# Editing a minibinder against a HEPN domain-containing protein

The target is a HEPN domain-containing protein from the Bacteroidota/Chlorobiota group.

Target sequence: MNRSDLQKISKIRLKEARELLHTGNYNGAYYLCGYAIECALKSCIAKKTNKYDFPDKKLANKSFTHELRTLMDIAGLSVQFENEKSTNVNFSAKWLVVKDWNEDSRYEFHDKNKAENMYNAIASRNGILKWIKQHW

Starting minibinder: NHNDPPLDAAGSALADAAMQVVADDVASGDPLGDDDLEIHALVKALVAQLRQLIDHPDPNMAPEERRRKIRDLMEVIRLLLQRLEANKRERAAQ

A model of the two together, with the target as the first chain:
């Protein structure tokens, strides 16, 4: 799966999450929001590997994690991310809404407010996903 | 019992104060910009997380991890409230 495919999948997951929110399917919406971010970060990782003639096998193996902060580091975005947090309090707040998402979120109950907050933190004008798209 | 009563009390007080600041801002009748409305939503979201940590502690969370999460939320909530106050002062100066 290449960089372009991951970008498309990220957009699809976000659209699916929005539809689930509109139909009151909050657990699914919350879960898919996290996967939209994960796919976006994986596209940034793919960007790094496509820049070199030889893929970095350590980098590819580390990309099997679902932890968003770890994917951010693997994508090489840590400096830019910390700079954004320090200069934009709204971004910092949005990250606090998003950062605890992981694969195990499918075993938890998420109400309307939690799912809406997650979606808005990632999809808003200066949200987490919009920021990642500046680097993907 | 991994609660931290002084920190929990400070967190609960900040949560209550933050929600009151948002309510007062709405009630003021001032024209609120898109940034003000976004900050209101973020304060509500982070206050909900803070209250969850304090009122429904996770027994599987390490005590220092819990304290760190509470302090992080409180710091960002305070900064958001400072931003709201700055926006209010900017409106009043125009």
């Amino acid at each position: 799966m290449n960089r372009s495919d991951l970008q498309k999948i990220s957009k699809i997951r976000l659209k699916e999450a929005r539809e689930l929110l509109h139909t009151g399917n909050y657990n699914g919406a919350y879960y898919l929001c996290g996967y939209a971010i994960e796919c976006a970060l994986k596209s940034c990782i793919a960007k790094k590997t496509n820049k070199y003639d030889f893929p970095d096998k350590k980098l590819a193996n580390k990309s099997f994690t679902h932890e968003l902060r770890t994917l951010m580091d693997i994508a090489g975005l840590s400096v830019q991310f910390e700079n954004e947090k320090s200069t934009n309090v709204n971004f910092s707040a949005k990250w606090l809404v998003v950062k605890d998402w992981n694969e195990d979120s499918r075993y938890e109950f998420h109400d309307k407010n939690k799912a809406e907050n997650m979606y808005n933190a990632i999809a808003s004008r200066n949200g987490i996903l919009k920021w990642i798209k500046q680097h993907w | 019992n991994h609660n931290d009563p002084p920190l929990d009390a400070a967190g609960s007080a900040l949560a209550d104060a933050a929600m009151q600041v948002v309510a007062d801002d709405v009630a003021s009748g001032d024209p609120l910009g898109d940034d003000d409305l976004e900050i209101h939503a973020l304060v509500k979201a982070l206050v909900a997380q803070l209250r969850q940590l304090i009122d429904h502690p996770d027994p599987n969370m390490a005590p220092e991890e819990r304290r760190r999460k509470i302090r992080d939320l409180m710091e960002v909530i305070r900064l958001l409230l400072q931003r709201l106050e700055a926006n209010k002062r900017e409106r009043a100066a125009q």

All structures and changes in binding described here are computed predictions, not measurements.

## Round 1

The binder's A13, in helix 1, makes no lasting contact with the target. What does A13->P do?

Predicted affinity is essentially unchanged, so the starting design remains the parent, the running best on which edits are made. Proline makes no contact either. It usually disrupts helices, but any disturbance here seems not to reach the interface.

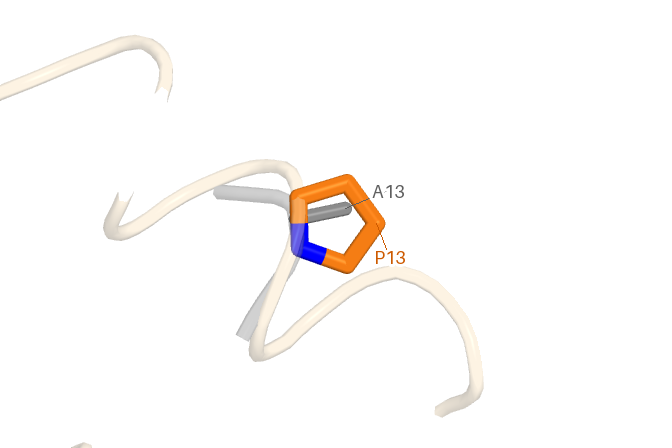
A13->P, with no target residue close enough to draw; close-ups show old side chains gray, new ones orange and target residues blue. The close-ups each come from a single predicted structure, whose polar contacts are dashed; only those that persist from model to model count as bonds in the text.

## Round 2

In binder helix 3, V76 rests against the target's A93 and L96. How does V76->I fare?

Predicted affinity decreases sharply, and the edit is dropped. Isoleucine touches the same residues, while the binder's L80 loses contact with A93. The extra carbon may crowd a close fit, though the contacts hardly explain so large a loss.

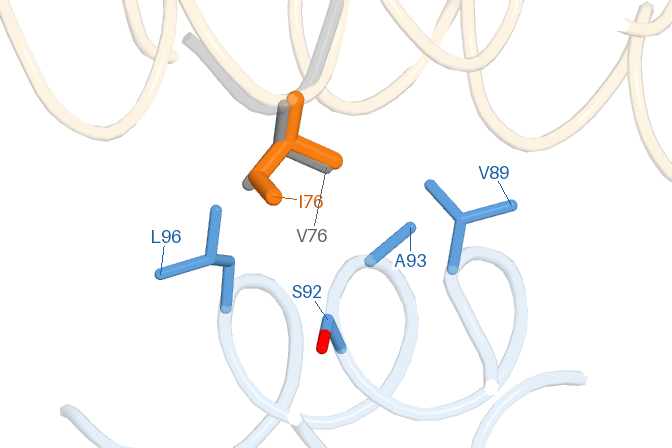
V76->I beside target V89, S92, A93 and L96.

## Round 3

In binder helix 2, L42 lies against target N90, A93 and K94, and L46 against A93 and L96, which V76 also touches. What follows from L42->K, L46->I and V76->A together?

The combination is expected to reduce affinity, so the parent stays. The binder docks differently: K42 hydrogen-bonds to target S92 and touches L96, I46 meets V89, and A76 meets N90. Reshaping the nonpolar cluster around A93 probably undoes the original fit, but no single edit can be blamed.

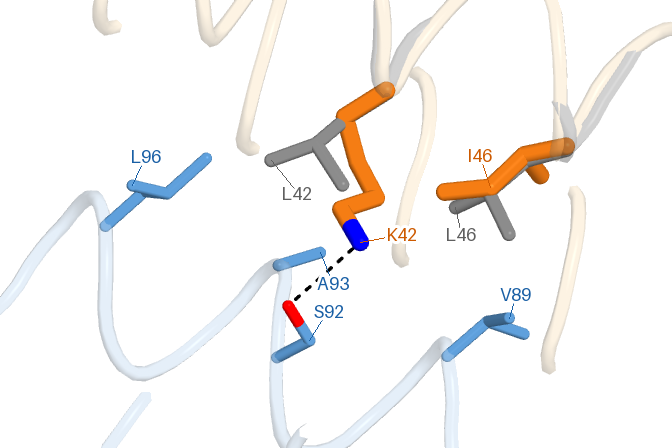
L42->K and L46->I near target V89, S92, A93 and L96, with the old binder laid onto the new pose.

## Round 4

The binder's A45, in helix 2, sits against target N117. What is the effect of A45->V?

A large decrease in predicted affinity rules this edit out. The binder shifts, and V45 has no stable target contact. Alanine is small and favors helices, so a branched side chain may suit neither the space nor the backbone.

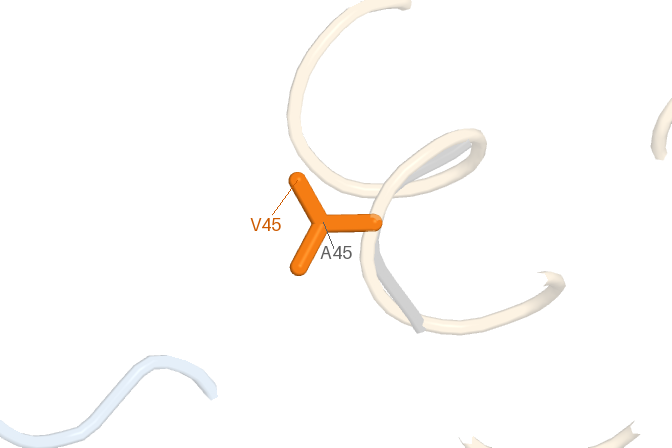
A45->V, with the old binder laid onto the new pose and no target residue close enough to draw.

## Round 5

Binder K69, in helix 3, forms a salt bridge with target D100 while lying near the positive K99. L80, further along, touches target V89 and A93, and A45 touches N117. What happens with A45->S, K69->E and L80->E?

These edits are expected to reduce affinity greatly and are discarded. No reliable binding arrangement emerges. E69 would face the like-charged D100, and E80 would put charge on a nonpolar patch, but the three effects cannot be separated.

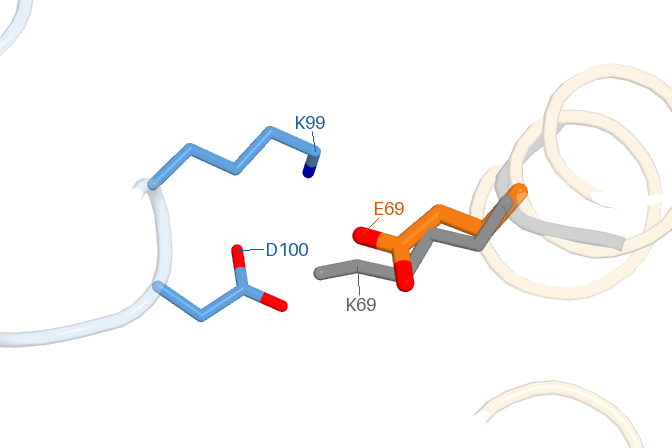
K69->E near target K99 and D100, with the variant laid onto the parent's pose.

## Round 6

Binder K69 has both an opposite charge, target D100, and a like charge, K99, nearby. What does K69->T do alone?

Predicted affinity decreases steeply, and lysine stays. The variant has no dependable placement on the target. Short, neutral threonine cannot form a salt bridge, which suggests that pairing with D100 outweighs any repulsion from K99.

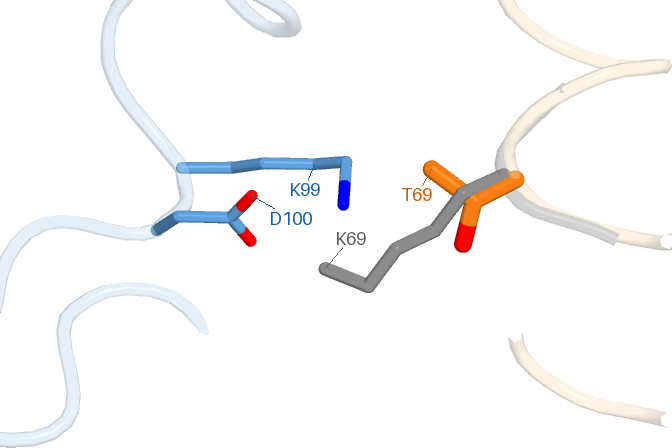
K69->T near target K99 and D100, with the variant laid onto the parent's pose.

## Round 7

In binder helix 2, Q49 hydrogen-bonds to the backbone of target L96. How does Q49->L change binding?

Predicted affinity increases greatly, and this variant becomes the parent. L49 settles against target V97, and binder L73 gains contact with L96, while binder E38 no longer lies snugly against K94. Covering this nonpolar patch is probably worth more than the hydrogen bond, which water can also supply.

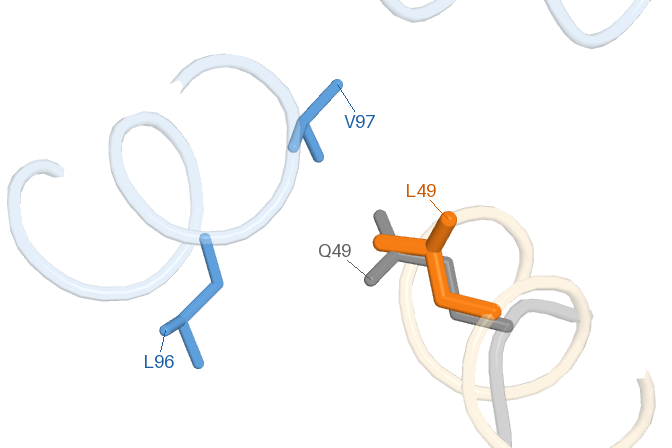
Q49->L beside target L96 and V97.

## Round 8

Binder L42 contacts target N90, A93 and K94. In helix 3, D72 grazes target L96, and L80 now rests on V89. What comes of L42->N, D72->F and L80->S?

The set is expected to reduce affinity substantially and is not kept. N42 hydrogen-bonds to N90 and touches A93, F72 lies against L96, and S80 only brushes V89. Binder E38 still touches N90 but moves its hydrogen bond to target N126, and binder L79 leaves V89. The new contacts apparently cannot make up for replacing two leucines with small polar residues, though no edit is isolated.

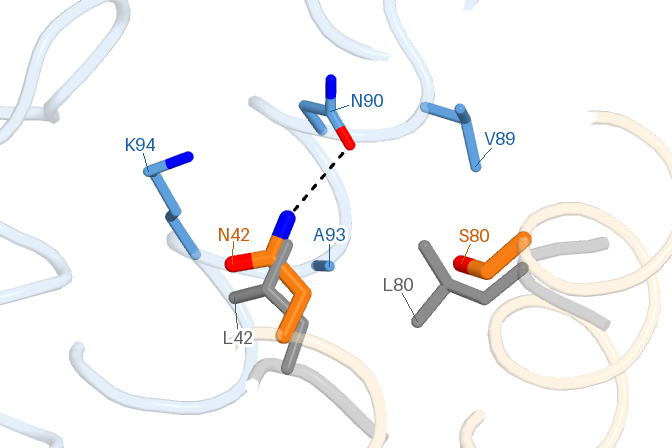
L42->N and L80->S near target V89, N90, A93 and K94.

## Round 9

The binder's D30, in a loop, and Q52, in helix 2, have no persistent target contacts. R83, in helix 3, skims target V89 and N90. What do D30->E, Q52->E and R83->K achieve?

They are expected to enhance affinity, and all three carry forward in the new parent. K83 lies against V89 and hydrogen-bonds to N90, while both glutamates stay clear of the target. Lysine's flexible carbon chain and polar tip suit those neighbors, but the gain belongs to the set.

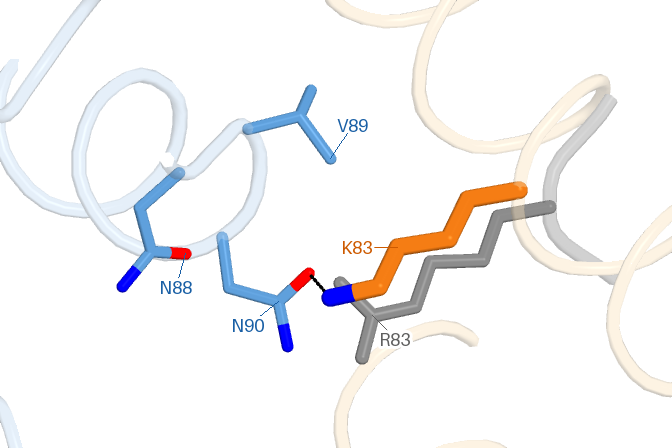
R83->K beside target N88, V89 and N90.

## Round 10

Binder L42 touches target N90, A93 and K94, L80 touches V89 and A93, and E52 makes no regular contact. How do L42->F, E52->F and L80->M fare?

Predicted affinity decreases heavily, leaving the parent in place. The binder cannot be positioned with confidence. All the replacements are hydrophobic, so shape may be the problem around A93, although the individual effects are unknown.

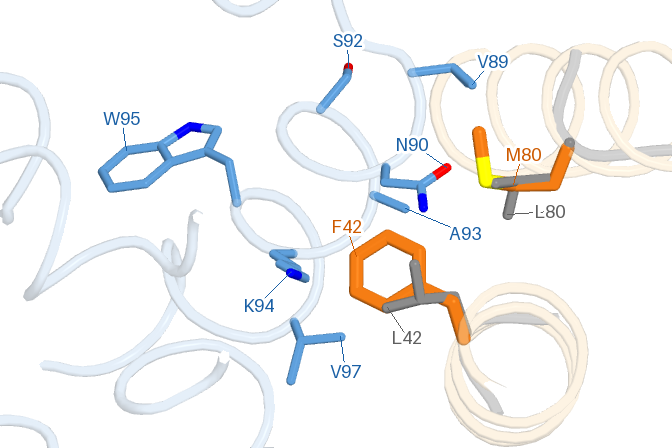
L42->F and L80->M near target V89, N90, A93 and K94, with the variant laid onto the parent's pose.

## Round 11

In the current parent, binder L49 only lightly touches target L96 and V97. What does L49->F do?

Phenylalanine is expected to reduce affinity markedly, so leucine is retained. The binder sits differently, and F49 keeps no consistent target contact. A rigid ring may not fit where leucine does: light contact need not mean spare room.

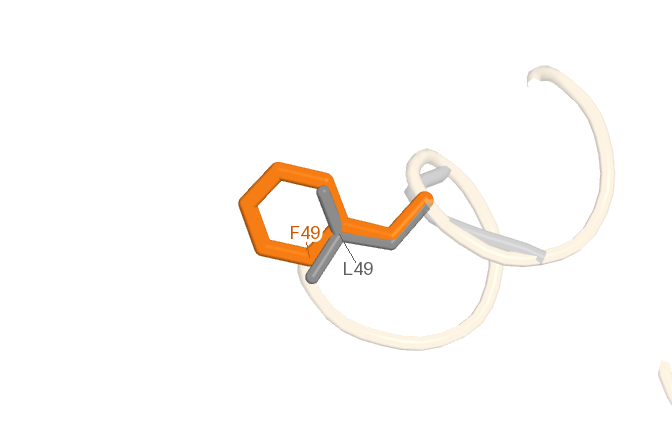
L49->F, with the old binder laid onto the new pose and no target residue close enough to draw.

## Round 12

Binder E38, in helix 2, hydrogen-bonds to target N90 and lies against K94, forming a salt bridge. L49 grazes L96 and V97, and V76 touches A93 and L96. What results from E38->W, L49->Y and V76->W?

There is a large decrease in predicted affinity, and the parent stands. No trustworthy complex is obtained. Tryptophan cannot reproduce E38's charge pairing, and the other rings occupy positions where larger residues have already fared poorly. Any of them could contribute.

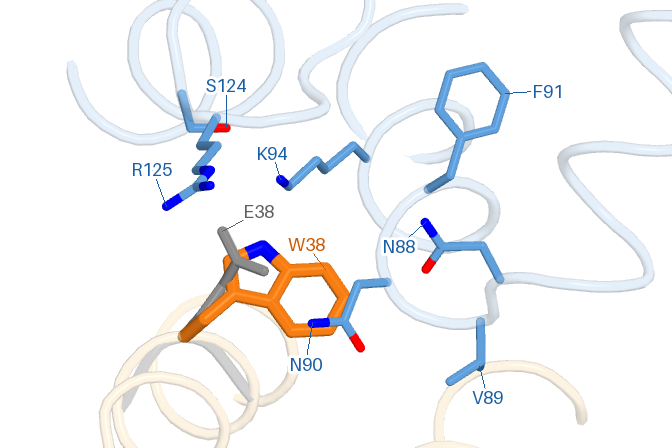
E38->W near target N90, K94, S124 and R125, with the variant laid onto the parent's pose.

## Round 13

Binder K83 touches target V89 and hydrogen-bonds to N90, while E65 and R89, also in binder helix 3, have no enduring target contacts. What about E65->K, K83->R and R89->E?

Predicted affinity holds about level, and the parent is kept. R83 touches V89 without the hydrogen bond, and binder positions 65 and 89 remain out of contact. Binder L80 gains contact with N90, and binder R68 is no longer near target K99. The K83 hydrogen bond thus seems dispensable, unless these shifts compensate for it.

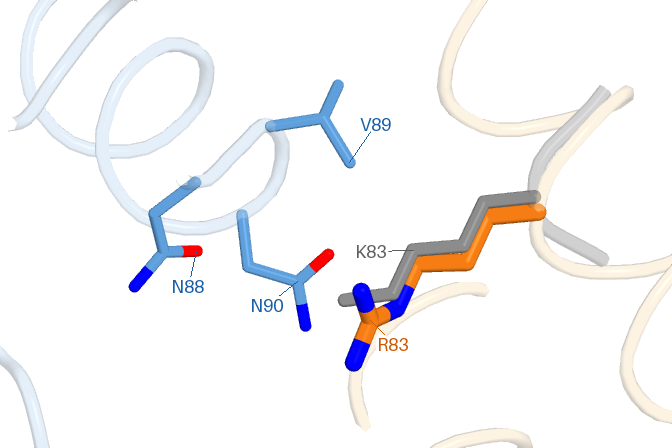
K83->R beside target N88, V89 and N90.

## Round 14

The binder's L73, in helix 3, leans against target L96. What is the effect of L73->A?

Little change in affinity is expected, and L73 stays. Alanine only just reaches L96. The leucine contact probably adds little, perhaps because binder L46 and V76 also cover that residue.

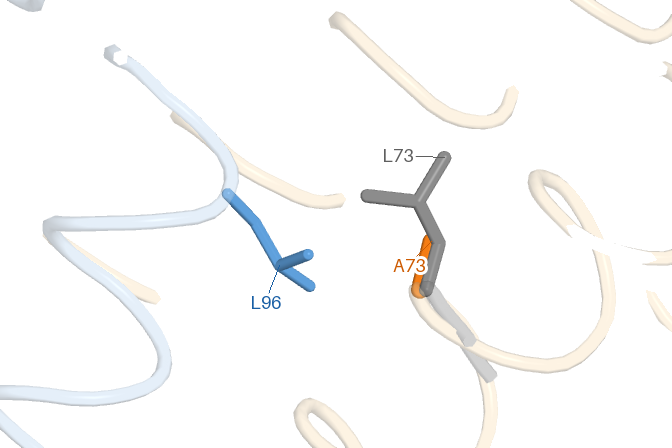
L73->A beside target L96.

## Round 15

Binder D35, in helix 2, hydrogen-bonds to target N90, A45 touches N117, and K69 pairs with D100 near K99. What do D35->E, A45->R and K69->I bring?

Predicted affinity decreases severely, and none is adopted. The variant lacks a credible docked position. Isoleucine removes the salt bridge and arginine adds bulk beside N117, echoing rounds 6 and 4. The effect of D35->E itself remains unknown.

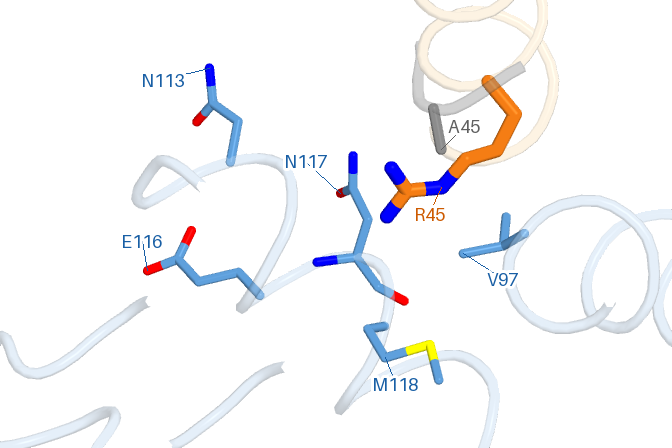
A45->R near target V97, N113, E116 and N117, with the variant laid onto the parent's pose.

## Round 16

Binder L80 spans target V89 and A93. How does L80->V fare?

Valine is expected to reduce affinity and is not kept. The binder docks differently, with V80 touching A93 but not V89. The shorter side chain probably cannot bridge both.

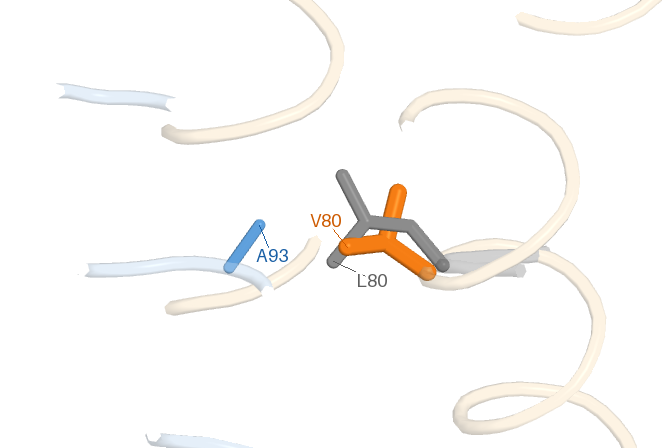
L80->V beside target A93, with the old binder laid onto the new pose.

## What the target favors

The best design comes from round 9 and carries D30->E, Q49->L, Q52->E and R83->K. Its predicted affinity is far higher than the starting design's, and its interface is modelled with confidence.

Final sequence: NHNDPPLDAAGSALADAAMQVVADDVASGEPLGDDDLEIHALVKALVALLRELIDHPDPNMAPEERRRKIRDLMEVIRLLLQKLEANKRERAAQ

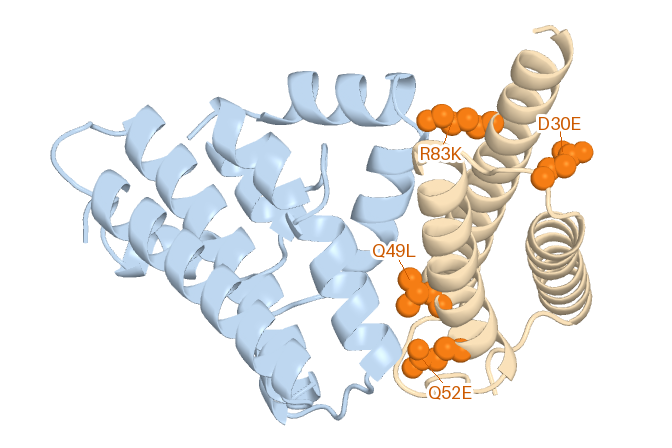
The final complex, with the target pale blue, the binder pale orange and side chains that differ from the start as orange spheres.

The predictions favor a closely fitted aliphatic surface on binder helices 2 and 3. Binder L42, L46, V76, L79 and L80 together cover target V89, A93 and L96. Single edits support valine at binder position 76, leucine at 80 and alanine at 45, opposite target N117. The clearest gain comes from leucine at binder position 49, near target L96 and V97, whereas 73 tolerates alanine.

Around that core, the predictions favor keeping binder K69 paired with target D100. Binder D35 and E38 hydrogen-bond to target N90, and E38 pairs with K94, though neither is edited alone. Binder position 83 appears to accept lysine or arginine against target V89.

The changes to avoid are added bulk at binder positions 45 and 76, an aromatic ring at 49, a shorter side chain at 80 and loss of the positive charge at 69. Polar or charged replacements for the core leucines are also disfavored, though that evidence comes only from combined edits.